# Supplementary Note: Interface Chemistry of a Nanobody on a PD-(D/E)XK Nuclease Superfamily Protein

The target is a PD-(D/E)XK nuclease superfamily protein from Halanaerobium, possibly one domain of it. The binder is a nanobody, a single antibody domain that makes contact mostly through three loops, CDR1 to CDR3. Residues are numbered sequentially along each chain.

Target sequence: MTEAEMVKICYDKFKVNNNYKNIIREVPFLSRSIDMVLVTHKNEIVSIEFKLKNWKQAIKQALDHKNGADRAYICMPEPPTGFNKLFIEELKERGIGLIEFNPADDAINFIIEAEKNDNRWFPNINSLKDIVNRIANKKIFAI

Starting binder sequence: QVQLQESGGGLVQPGGSLRLSCAASGTTLGYSTTGWYRQAPGKERELVASIKPSGGTNYAESVEGRFTISRDNVKNTLYLQMNSLKPEDTAMYYCRDFMAFSWGQGTQVTVSS

Folding the sequences together gives this model.
């Protein structure tokens, strides 16, 4: 299974459950792209970084998301031996959430909740919210 | 729209027991990690217990061994069995669907002699 296949499966499943106001892939932010953004019904911006194995890189990228997102998540397949203990410790220390993907049945489970990010720089918050709002408004008018 | 309705709170003496319930509509609890948070006055909400779709559970250290989370997939209901209650367990208890980012309205638990 490729990373792109996992992202597509998660996108399709998030889209059908009506839990979110909007779901946007490949959102430009700070000269790079966030893999997926969920907009909650309370207008919180939730970022998701997808990785197959490299949890250290995933944490680095999720920390970059925290410059603008209200909550940052990592989505990874659960290894046969379970998630690395150091990975779990780093997630909790940094307030990053974890979404478990099961490639056998394509199940998606939020298993660690991200903390709300109250220490973001105000200009970065406005930049990401503006980008997300423009994409969401374009999607509405494109119908 | 996901709706979560808590019940079963009340006033109980130290050492007593309560069972909290959370009835869900607009979602299937067995598809998402769900859990119980609590918030005492002047404190932030804290995770008390969670249960995965697979049935795997997680507990806060302060309640481990005393509280048991469970789910009835037929009734689409989440439970929290609370035994050996202490005054420090006094809080508003909230049901949470992790995937929907949804909260219930809460049910008050008060442990007082």
């Amino acid at each position: 299974m490729t990373e792109a296949e996992m992202v597509k499966i998660c996108y399709d499943k998030f889209k059908v459950n009506n839990n979110y106001k909007n779901i946007i892939r490949e959102v430009p932010f700070l000269s790079r792209s966030i893999d997926m953004v969920l907009v909650t019904h309370k207008n919180e911006i939730v970022s998701i970084e997808f990785k197959l194995k490299n949890w250290k890189q995933a944490i680095k990228q999720a920390l970059d998301h925290k410059n603008g997102a209200d909550r940052a998540y990592i989505c990874m397949p659960e290894p046969p031996t379970g998630f690395n203990k150091l990975f779990i410790e780093e997630l909790k220390e940094r307030g990053i959430g974890l979404i478990e993907f099961n490639p056998a049945d394509d199940a998606i489970n939020f298993i660690i909740e991200a903390e709300k990010n109250d220490n973001r720089w105000f200009p970065n918050i406005n930049s990401l919210k503006d980008i997300v709002n423009r994409i969401a408004n374009k999607k509405i008018f494109a119908i | 729209q996901v709706q979560l309705q808590e019940s079963g709170g009340g006033l109980v003496q130290p050492g007593g027991s309560l069972r909290l319930s959370c009835a869900a509509s607009g979602t299937t609890l067995g598809y998402s990690t769900t859990g119980w948070y609590r918030q005492a006055p002047g404190k932030e909400r804290e995770l008390v217990a969670s249960i995965k779709p697979s049935g795997g559970t997680n507990y806060a250290e302060s309640v481990e061994g005393r509280f048991t989370i469970s789910r009835d997939n037929v009734k689409n209901t989440l439970y929290l069995q609370m035994n050996s209650l202490k005054p420090e367990d006094t809080a508003m208890y909230y049901c949470r669907d992790f995937m929907a980012f949804s909260w219930g309205q809460g049910t008050q638990v008060t442990v007082s002699s």

The chemical problem is a mixed surface. The target offers a greasy, aromatic patch on its strands (V46, Y73, F110), with Y20 beside it. Around this patch lie polar asparagines (N17, N18, N19, N109) and charged groups (R71, E113). A binder must bury hydrophobic side chains on the patch while satisfying the polar rim.

In the starting design, CDR3 does most of this work. Binder F101 covers Y20, V46, Y73 and F110, F98 and M99 also rest on F110, and R96 pairs with E113. In CDR1, T33 hydrogen-bonds to the backbone of F110.

Structures and binding effects alike come from computational prediction; they are plausible estimates, and nothing here is measured.

The starting design is the first baseline. Each mutant is compared with the baseline of the moment, which changes only when a mutant is predicted to bind better.

## 1. T33N

When introduced into this binder, T33N is predicted to impair binding to the target severely. The baseline keeps T33, whose side chain hydrogen-bonds to the backbone of F110 from CDR1. The model finds no reliable placement for the mutant, so its new contacts cannot be read. Asparagine is larger than threonine, and that extra size may be hard to fit here.

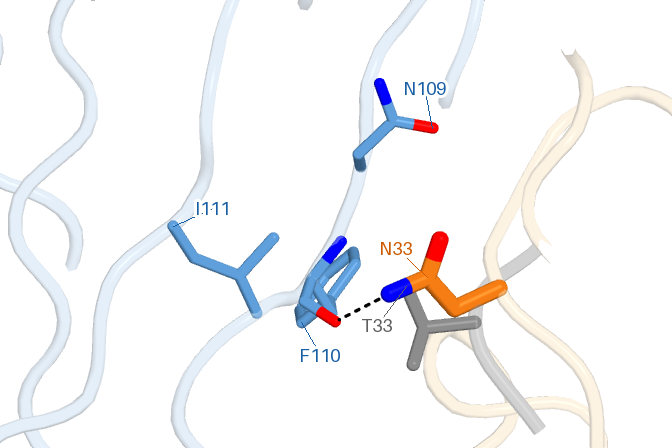
Close-up of T33N near target residues N109, F110 and I111, with the old side chain in gray, the new one in orange and the target in blue. The close-ups each come from a single predicted structure, whose polar contacts are dashed; the text follows the consensus of the predictions, so the two can differ.

## 2. T33S + A100L

The T33S + A100L variant is predicted to bind the target far worse, and neither swap is kept. T33 holds the backbone of F110, while A100 in CDR3 rests against N19. The mutant's pose is too uncertain to show what replaces these contacts. Serine keeps threonine's hydroxyl, whereas leucine is much bulkier than alanine; bulk beside N19 is a possible cause, but the pair does not separate the two effects.

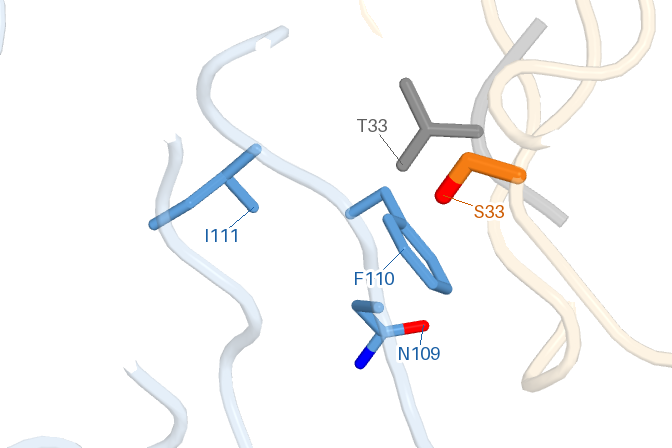
Close-up of the T33S swap near target residues N109, F110 and I111.

## 3. M99F + A100S

There is reason to expect, from the model, that M99F + A100S makes binding to the target much weaker. The baseline is unchanged. In it, M99 packs against F110 and its backbone hydrogen-bonds to Y20, while neighboring A100 touches N19. No dependable pose emerges for the mutant. Phenylalanine is rigid and aromatic where methionine is flexible, which may fit poorly, though the serine could equally contribute.

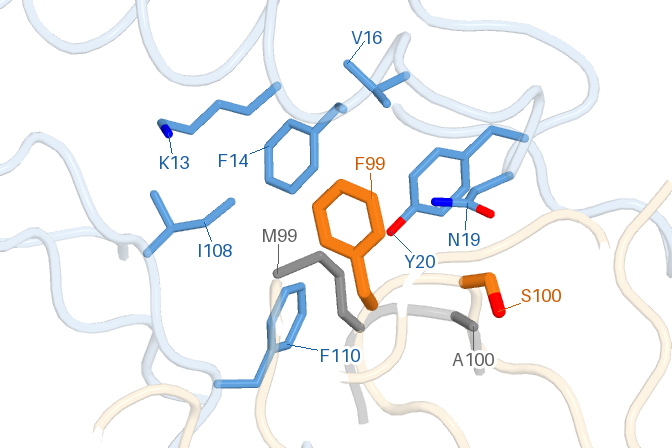
Close-up of M99F + A100S with nearby target residues including N19, Y20, I108 and F110.

## 4. F98M

The predicted binding call for F98M against the target is a large loss, so F98 stays. This CDR3 residue lies against F110 and E113 in the baseline. With the mutant's placement unresolved, the fate of those contacts is unknown. Methionine is hydrophobic but lacks an aromatic ring, and losing the ring beside F110 may be costly in this arrangement.

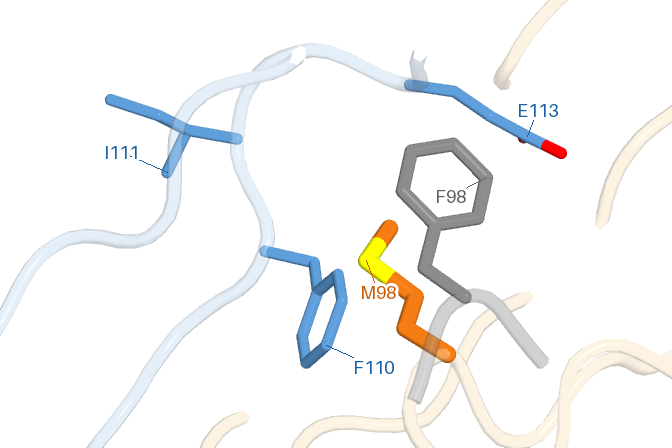
Close-up of F98M near target residues F110, I111 and E113.

## 5. M99T

Once M99T is made, the interaction with the target is predicted to be badly undermined. The baseline retains M99, with its packing on F110 and its backbone hydrogen bond to Y20. The mutant has no trustworthy pose, and the available contacts do not explain the size of the loss. Threonine is shorter and more polar than methionine, but that alone is not a sufficient account.

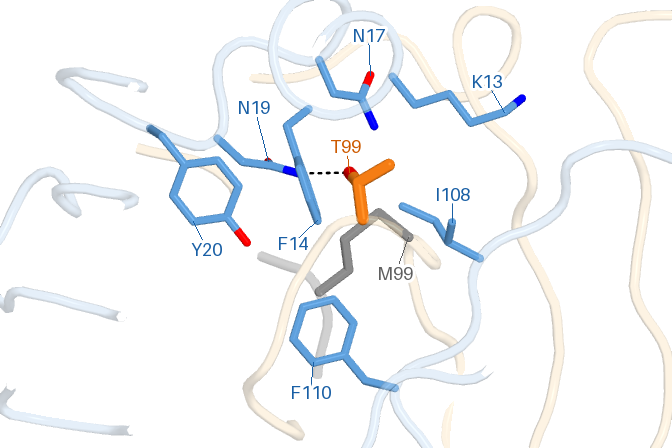
Close-up of M99T with nearby target residues including N19, Y20, I108 and F110.

## 6. T33F

The computed entry for T33F lists its effect on binding as strongly unfavorable, and the baseline stands. T33 again starts with its hydrogen bond to the backbone of F110. Phenylalanine has no polar group to replace that bond and is far larger than threonine. Either feature could plausibly hurt, but the model gives no secure pose in which to check.

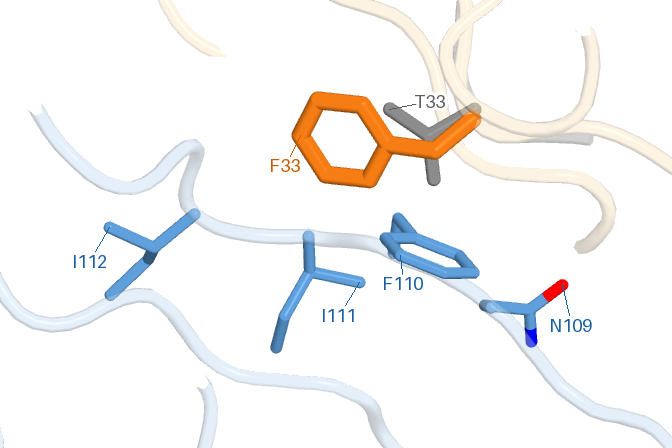
Close-up of T33F, laid onto the earlier design's pose, near target residues N109, F110, I111 and I112.

## 7. F98I + A100S

When introduced into this binder, F98I + A100S is predicted to impair binding to the target greatly. Neither swap is carried forward. F98 packs on F110 and E113 in the baseline, and A100 sits on N19; where the replacements settle remains unclear. Isoleucine, though hydrophobic, gives up the aromatic ring, a possible reason for the loss. The serine's share cannot be separated.

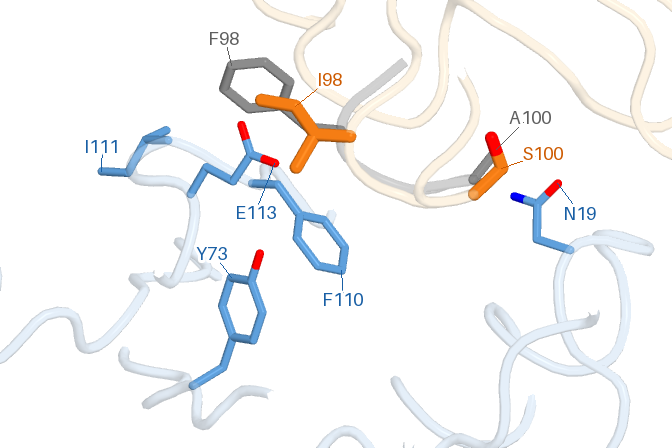
Close-up of F98I + A100S with nearby target residues including N19, F110 and E113.

## 8. A100G

The A100G variant is predicted to bind the target far worse, leaving A100 in the baseline. Alanine's small side chain rests on N19. Glycine has no such side chain and makes a loop more flexible, so lost packing or a less ordered CDR3 may be to blame. The mutant's contacts cannot be confirmed, because its modelled pose is unreliable.

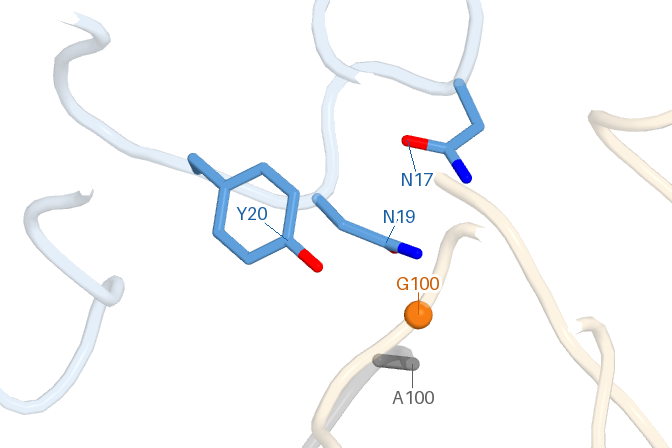
Close-up of A100G near target residues N17, N19 and Y20.

## 9. M99S

There is reason to expect, from the model, that M99S makes binding to the target stronger. The swap is carried forward, and S99 joins the baseline. M99 packs on F110 and hydrogen-bonds to Y20 through its backbone; S99 keeps both contacts and adds a hydrogen bond to N19. A small polar side chain plausibly suits this asparagine-lined edge. Threonine is also polar but has an extra methyl group, which may be what this position does not accommodate.

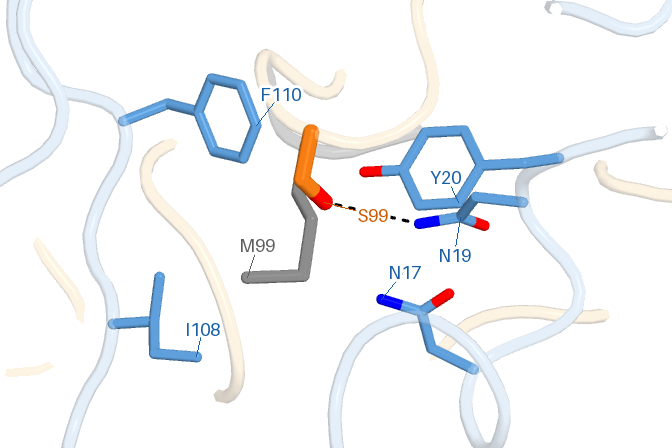
Close-up of M99S near target residues N17, N19, Y20, I108 and F110.

## 10. F98M + F101I

The predicted binding call for F98M + F101I against the target is a gain, and both swaps enter the baseline. F98 packs on F110, I111 and E113; M98 instead packs on N109 and forms a backbone-to-backbone hydrogen bond with F110. F101 covers Y20, T40, V46, R71, Y73 and F110, whereas I101 keeps Y20, V46, Y73 and F110 and adds a backbone hydrogen bond to Y20.

The whole binder also shifts. T27 in CDR1 now bonds to N17, and V2 packs on N18, while T33 and Y37 lose their hydrogen bonds to F110 and E113. Isoleucine is smaller than phenylalanine yet still hydrophobic, which may suit the patch, but the gain belongs to the pair in this new pose.

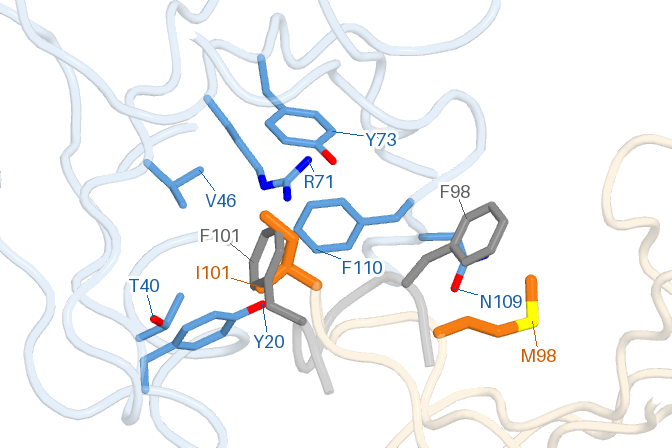
Close-up of F98M + F101I with nearby target residues including Y20, V46, Y73, N109 and F110.

## 11. D97E

Once D97E is made, the interaction with the target is predicted to be severely undermined, so the baseline keeps D97. This CDR3 aspartate hydrogen-bonds to both N17 and N19. E97 retains only the bond to N19, even as W103 gains one to E113. The charge is the same, so glutamate's longer side chain is the likely problem.

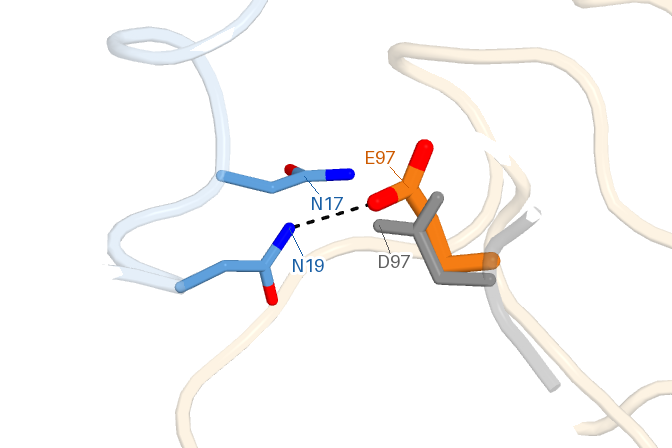
Close-up of D97E near target residues N17 and N19.

## 12. T33N

The computed entry for T33N lists its effect on binding as favorable, and N33 joins the baseline. In the shifted pose, T33 makes only slight contact with A107 and N109. N33 hydrogen-bonds to N109, although K52 gives up its salt bridge with D105. Asparagine's longer polar side chain probably suits this polar neighbor. The same swap is predicted to be harmful in the starting design, so its value appears to depend on the pose around it.

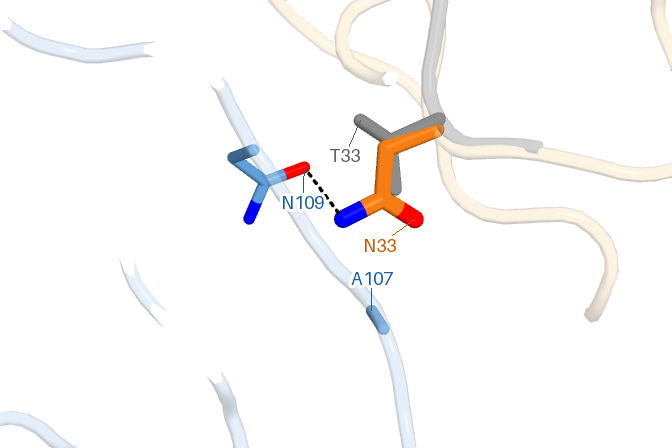
Close-up of T33N near target residues A107 and N109.

## 13. A100T

When introduced into this binder, A100T is predicted to impair binding to the target heavily. The baseline keeps A100, which packs on N19. T100 has only faint contact with N19, Y20 and F110. Nearby, T27 loses its hydrogen bond to the backbone of N17, and V2 moves from N18 to N17. Threonine's added bulk may disturb a tight spot.

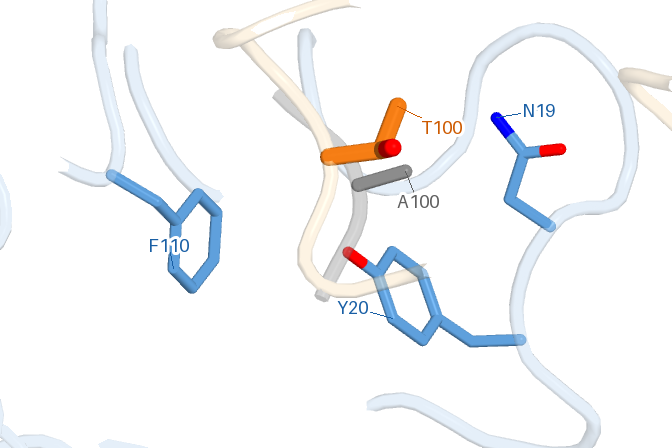
Close-up of A100T near target residues N19, Y20 and F110.

## 14. T27S

The T27S variant is predicted to bind the target about as well, and the baseline keeps T27. In CDR1, T27 packs on N17 and hydrogen-bonds to both its side chain and its backbone. S27 keeps the packing but loses those bonds, and bonds from G26 to N18 and S32 to N17 also disappear. These losses do not explain an unchanged prediction.

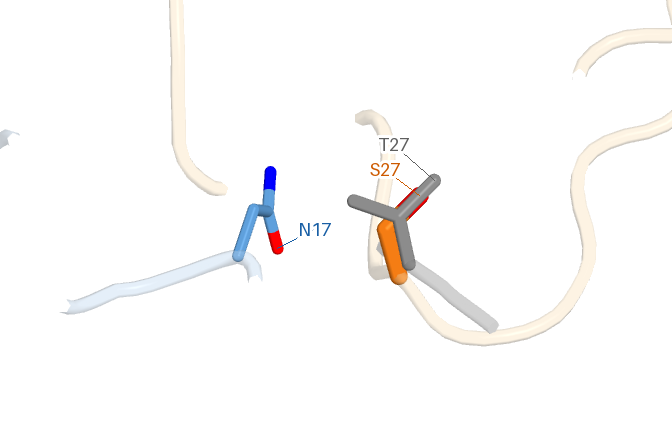
Close-up of T27S near target residue N17.

## 15. I101P

There is reason to expect, from the model, that I101P makes binding to the target much weaker; I101 remains in the baseline. I101 packs on Y20, V46, Y73 and F110 and has a backbone hydrogen bond to Y20. P101 touches only F110, and the neighboring backbone bond from S99 to Y20 is lost too. Proline's rigid ring likely disrupts how this part of CDR3 sits.

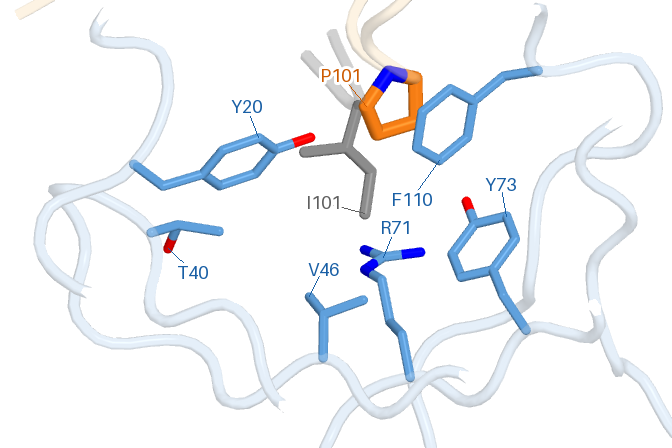
Close-up of I101P with nearby target residues including Y20, V46, Y73 and F110.

## 16. S99Q + I101T

The predicted binding call for S99Q + I101T against the target is a large loss, and neither swap is kept. Q99 gains a hydrogen bond to the backbone of K13 and packs on K13 and I108, while T101 keeps Y20 and F110 but loses V46 and Y73. Threonine is more polar than isoleucine, so weaker cover of the greasy patch is a plausible cause, though the longer glutamine may share it.

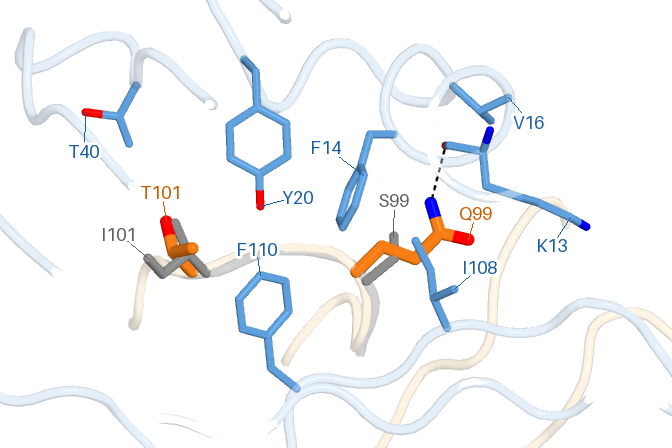
Close-up of S99Q + I101T with nearby target residues including K13, Y20, I108 and F110.

## The resulting design

The best design carries T33N, F98M, M99S and F101I, and is predicted to bind far better than the starting design.

Final binder sequence: QVQLQESGGGLVQPGGSLRLSCAASGTTLGYSNTGWYRQAPGKERELVASIKPSGGTNYAESVEGRFTISRDNVKNTLYLQMNSLKPEDTAMYYCRDMSAISWGQGTQVTVSS

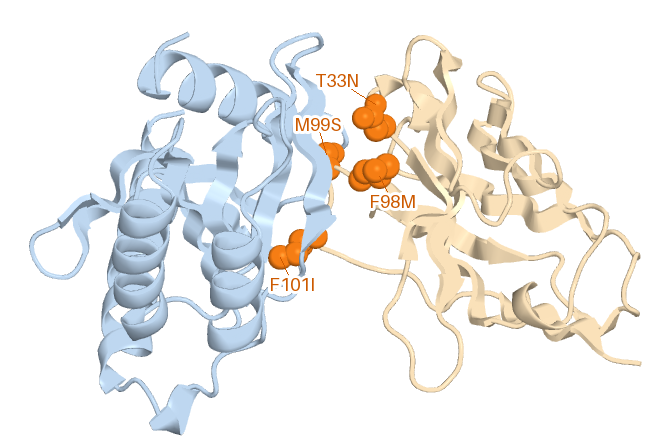
The whole final complex, with the target in pale blue, the binder in pale orange and the side chains that differ from the start as orange spheres.

## What this target wants from a binder

The predictions favor a hydrophobic anchor at binder position 101, set against Y20, V46, Y73 and F110. Isoleucine serves there in the best design, although it arrives together with F98M. Proline is predicted to be poor, and threonine is doubtful because it is tried only alongside S99Q.

Around this anchor, small differences in size matter. Position 99 favors serine, while threonine is predicted to be far worse. Position 100 favors alanine: glycine and threonine each fail in the model, and serine and leucine appear only in losing pairs. Position 97 favors aspartate, which reaches both N17 and N19, over the longer glutamate.

Two positions depend on context. Asparagine at 33 and methionine at 98 are both predicted to hurt the starting design, yet both belong to the best one. N33 helps once it can bond to N109; M98 is favored only together with F101I, so its own contribution is unknown. Position 27 tolerates serine as well as threonine. R96, paired with E113, is never varied, so its importance is only inferred from opposite charges.

The predictions therefore advise against bulk or extra flexibility at 100, a longer acid at 97, and proline at 101. They also favor retesting a rejected swap after the binder's pose changes.